Client: The target is perlucin-like protein from Saccostrea cucullata: MFGNDKRTWFESKVVCNTKNAYLAKVETPRENDWIIQQLFALNKGLHWMGGNTLRKVGDWNWESTNEKIGYTFFHPTEPNSPTSERCLCYFTDDKNAFYWGDFQCSAKLSYICERDN

The starting nanobody, numbered sequentially, is: EVKLVESGGGLVQPGGSLRLSCAASGSLSEYLAIGWYRQTPGKQRDLVADILNDGTINYGDSVKGRFTISRDNTKNTVYLQMNSLKPEDTAVYYCYGIDLNIPLYWGQGTQVTVSS

Consultant: Every structure and binding outcome here is a prediction, and nothing has been measured.

Client: What does T56K/N58S/L104F do?

Consultant: It is expected to hurt. In the starting design, our incumbent, CDR2's T56 rests on target S106, N58 grazes target T8, E11 and K108, and CDR3's L104 lies against target V14 and N17. The variant has no reliable pose, and no single swap can be blamed.

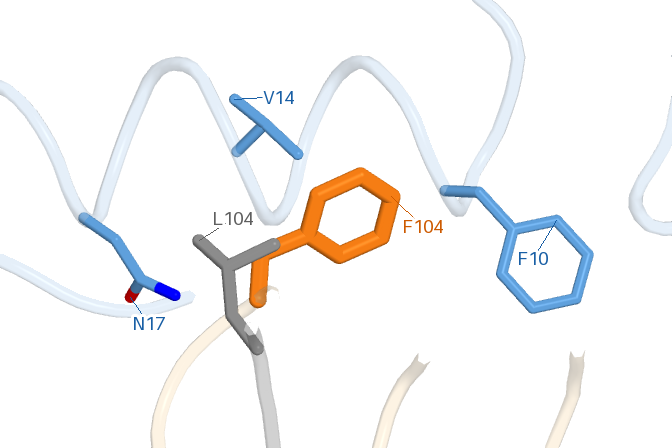
L104F near target F10, V14 and N17, with the old side chain gray, the new orange and target residues blue. In every panel, a dashed line is a polar contact in that particular model; the text counts only contacts that most of the models share.

Client: And L52Y?

Consultant: This is predicted to impair binding. CDR2's L52 fits against target F10 and S106. Tyrosine leaves the pose uncertain, perhaps because its ring needs more room.

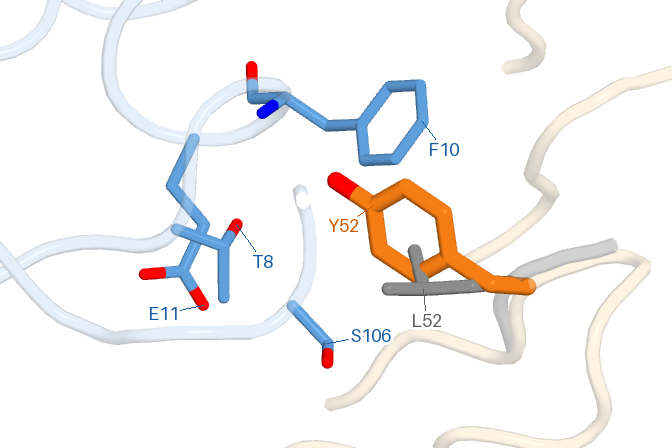
L52Y overlaid on the incumbent's pose, near target F10 and S106.

Client: What about N101D in CDR3?

Consultant: Predicted binding is about unchanged. N101 makes a backbone hydrogen bond to target R55, while aspartate forms a salt bridge with it. The charges match, but bring no clear gain, so N101 stays.

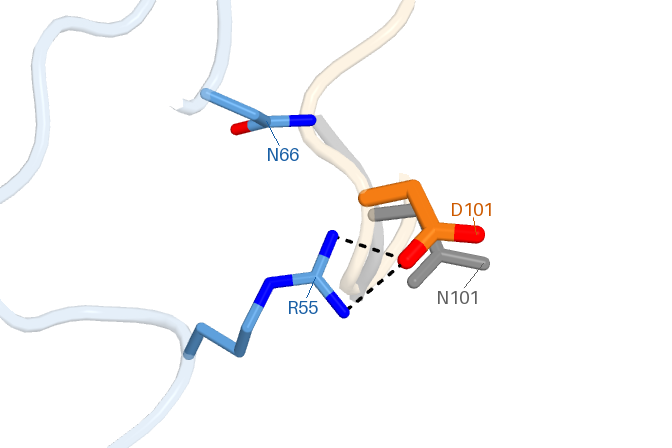
N101D with target R55 and N66.

Client: How does N58Y/I102W/L104V fare?

Consultant: It is expected to be a weaker binder. Besides altering the contacts at 58 and 104, it replaces CDR3's I102, which nestles among target W9, K13, L54 and R55 and hydrogen-bonds to K13 through the backbone. Tryptophan may crowd that site, though no dependable pose shows it.

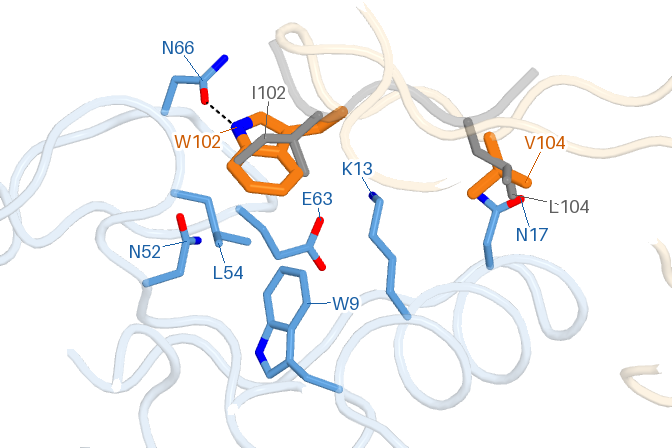
I102W/L104V near target W9, K13, N17 and L54.

Client: And L52I/N58Y/I102S?

Consultant: The combination is computed to be unfavorable, with no settled placement. Serine would remove most of I102's nonpolar surface, but the two CDR2 swaps could matter too.

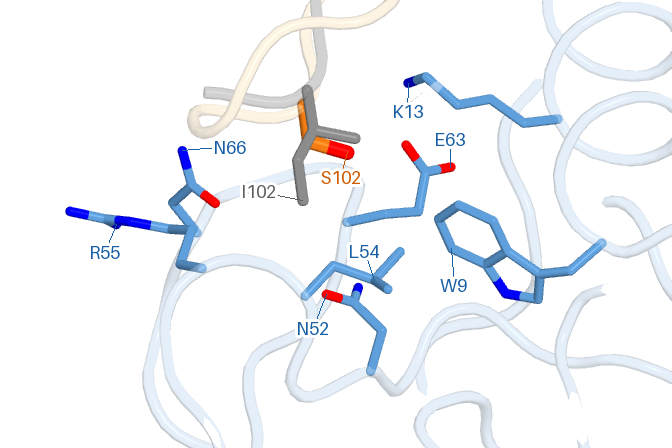
I102S near target W9, K13, L54 and R55.

Client: What happens with A33Q?

Consultant: It is expected to hurt. CDR1's A33 sits against target F10, where a long polar side chain probably fits poorly. The new contacts cannot be read with confidence.

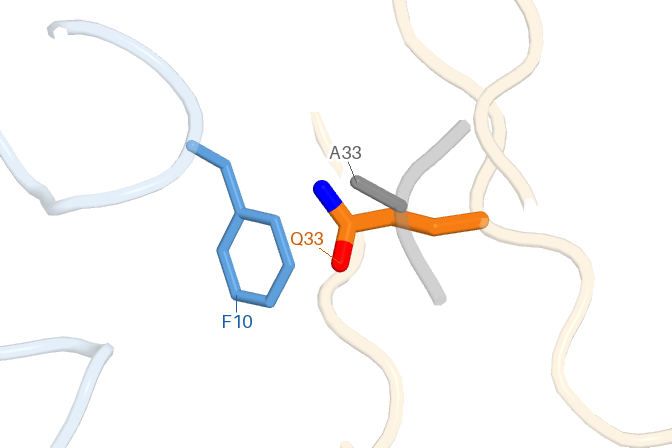
A33Q overlaid on the incumbent's pose, beside target F10.

Client: How about L52K/Y96I/L100I?

Consultant: These are predicted to impair binding. In CDR3, Y96 covers target V14 and L100 only brushes target R55. Lysine at 52 would put a charge beside target F10, one possible reason the pose becomes unclear.

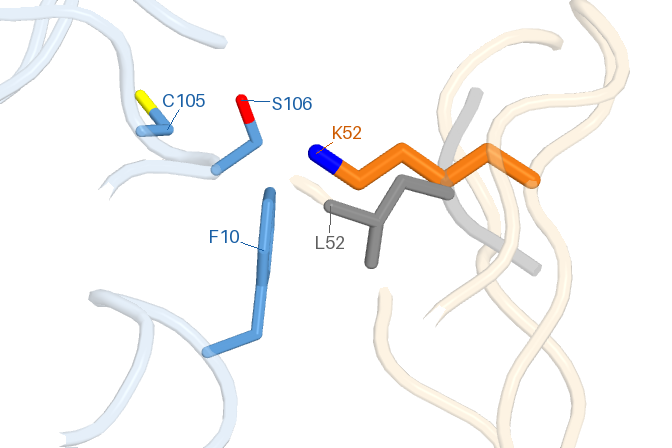
L52K overlaid on the incumbent's pose, near target F10 and S106.

Client: And L32K/L52I/L100P?

Consultant: Expect a weaker binder, again without a trustworthy pose. CDR1's L32 touches target F10 and L54, oily neighbors ill suited to lysine. Proline could also reshape CDR3, so the cause is open.

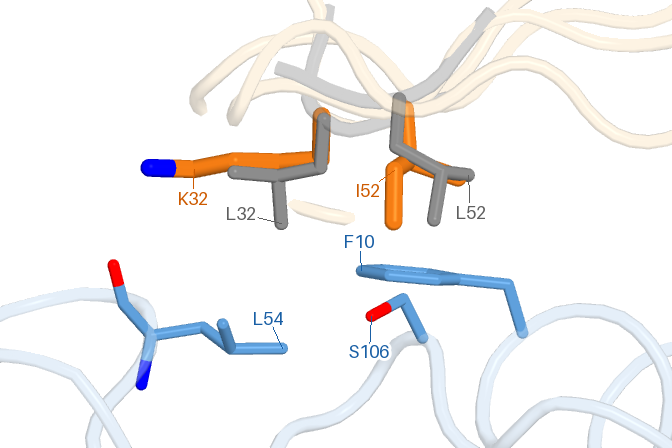
L32K/L52I overlaid on the incumbent's pose, near target F10, L54 and S106.

Client: What does L32W do?

Consultant: It is predicted to improve binding, and this design becomes the incumbent. Tryptophan keeps leucine's partners, target F10 and L54, and its broad ring plausibly covers them more fully.

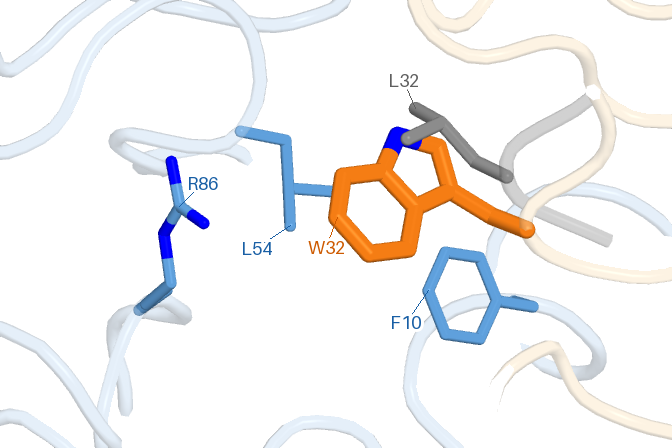
L32W with target F10, L54 and R86.

Client: What about D50R/N58E/N101E?

Consultant: That is computed to be strongly unfavorable. CDR2's D50 lies near target E11, a like charge, so arginine looks sensible. But the incumbent's N58 now hydrogen-bonds to target E11 and K108, and glutamate there might repel E11. N101's link to target R55 is also at stake, and no credible pose separates these effects.

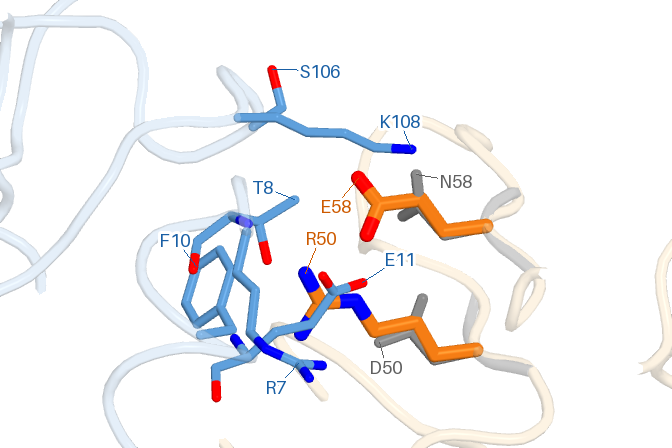
D50R/N58E overlaid on the incumbent's pose, near target E11 and K108.

Client: And T56S?

Consultant: It is expected to make little difference. T56 has no consistent contact in the incumbent. Serine skims target S106, and binder D54 gains a hydrogen bond to that residue, but the swap is not kept.

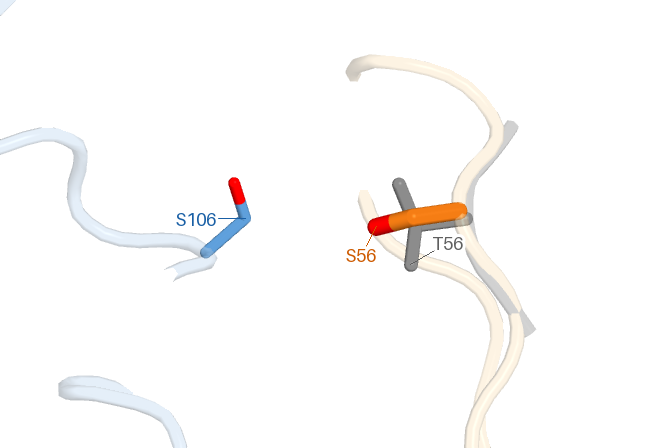
T56S beside target S106.

Client: How does N58R fare?

Consultant: It is expected to hurt badly, and the pose is no longer dependable. Asparagine's compact amide can bond with both acidic E11 and basic K108 on the target. Arginine is longer and may repel K108.

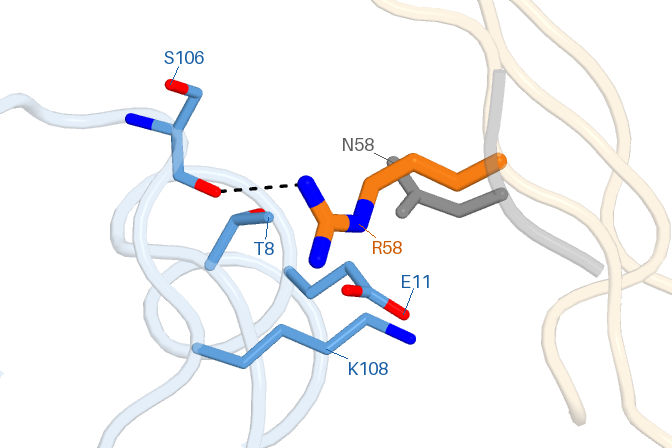
N58R near target E11 and K108.

Client: What about W32L/N101D/L104Y?

Consultant: This is expected to be a much weaker binder, with no firm pose. It gives up the helpful tryptophan on target F10 and L54 and puts a bulky ring by target V14 and N17. N101D was neutral earlier, so I suspect the other two.

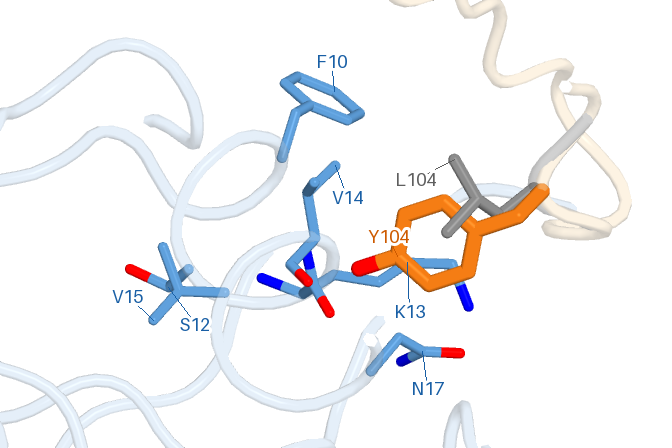
L104Y overlaid on the incumbent's pose, near target V14 and N17.

Client: And L52M/D54I/I102S?

Consultant: They are predicted to impair binding severely. Binder L52 rests on target F10 and S106, binder D54 grazes S106, and I102 now meets target L54 and E63 while keeping its backbone bond to K13. Lost packing is plausible, but the variant's placement is too uncertain to tell.

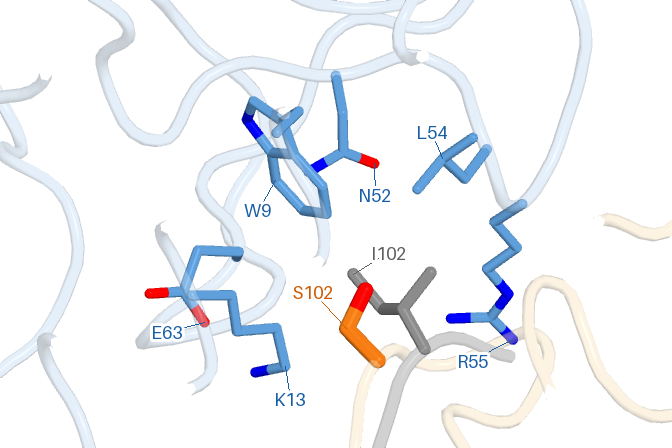
I102S near target K13, L54 and E63.

Client: What does I98Y do?

Consultant: It is computed to be highly unfavorable. CDR3's I98 lies against target F10 and K13. No convincing pose emerges with tyrosine, which suggests the space is too tight for its ring.

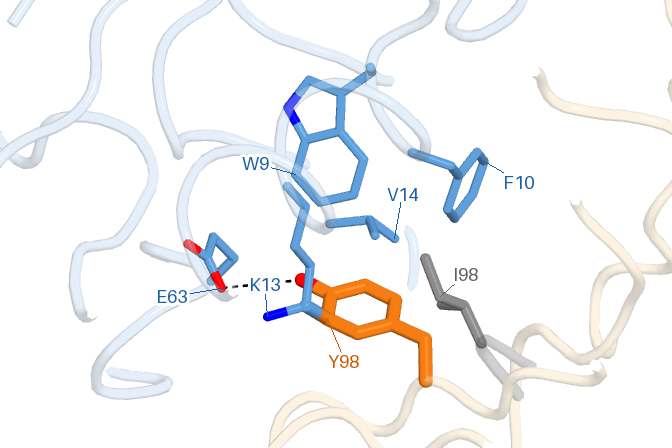
I98Y near target F10 and K13.

Client: How about W32F/A33V/D99N?

Consultant: Together they are expected to hurt greatly, leaving the pose unresolved. Binder D99 has no lasting target contact, while W32 and A33 both touch target F10. Shrinking one and enlarging the other may spoil that fit.

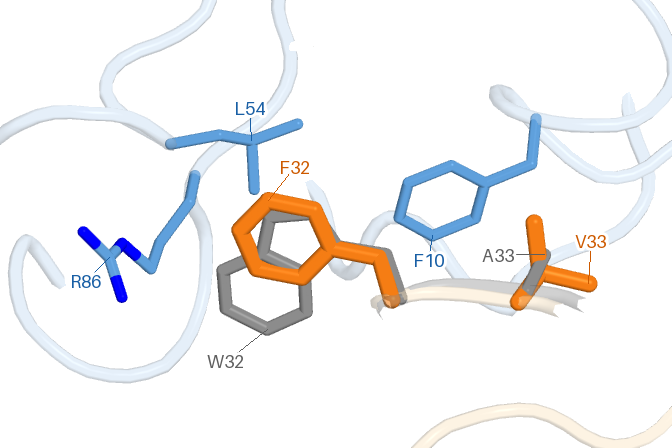
W32F/A33V near target F10, L54 and R86.

Client: And Y96F?

Consultant: Predicted binding holds about level. Either ring lies on target V14, so the hydroxyl seems dispensable. The incumbent keeps Y96.

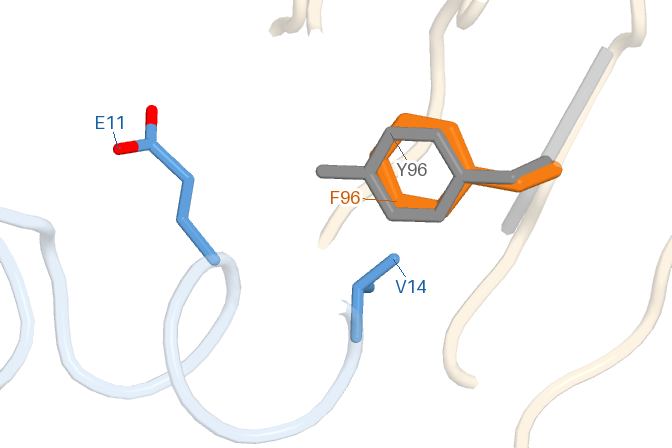
Y96F with target E11 and V14.

Client: What happens with T56S/I102V/P103Q?

Consultant: This is expected to be a much stronger binder, and it becomes the incumbent. V102 keeps the backbone bond to target K13 and packs against target W9, K13 and L54, where isoleucine met L54 and E63. Q103 lightly touches target N66, whereas proline had no stable contact. S56 skims target S106, binder D54 bonds to S106 and L52 gains target T8, though N101 loses its bond to target R55. Since T56S alone changed little, the CDR3 pair may matter most, but neither swap is isolated.

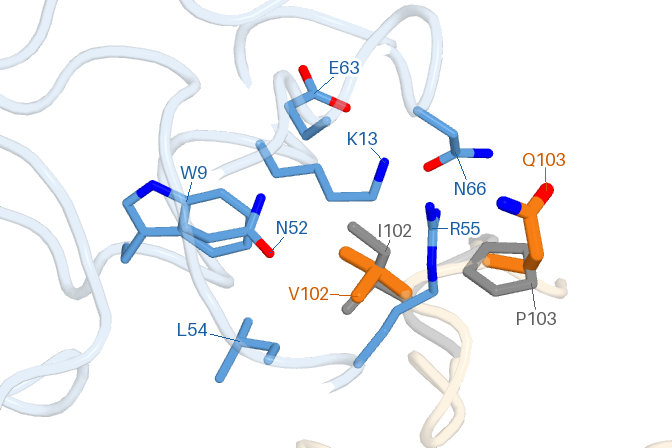
I102V/P103Q near target W9, K13, L54 and N66.

Client: Which design is best overall?

Consultant: That one, carrying L32W/T56S/I102V/P103Q. It is predicted to bind far better than the start, although its modelled interface is only moderately certain: EVKLVESGGGLVQPGGSLRLSCAASGSLSEYWAIGWYRQTPGKQRDLVADILNDGSINYGDSVKGRFTISRDNTKNTVYLQMNSLKPEDTAVYYCYGIDLNVQLYWGQGTQVTVSS

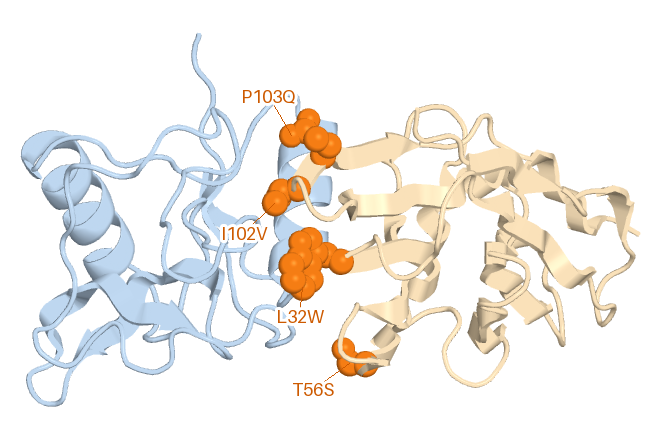
The final complex, target pale blue and binder pale orange, with side chains that differ from the start as orange spheres.

Client: So what does this target want from a binder?

Consultant: The predictions favor close nonpolar cover of its helical W9, F10, K13 and V14. Around F10, that means tryptophan at binder position 32, also reaching target L54 and R86, a small alanine at 33, leucine at 52 and isoleucine at 98. Target V14 takes an aromatic ring at 96, along with L104 and the framework's Y37 and W106. At 102 they favor valine, at least alongside Q103 and S56, with a backbone bond to target K13.

On the polar side, they favor keeping N58 by target K108, and the best design has binder D54 bonded to target S106. They argue against tyrosine at 52 or 98, glutamine at 33 and arginine at 58. A salt bridge to target R55 brings no predicted gain, and whether relieving the like charges of binder D50 and target E11 would help remains unsettled.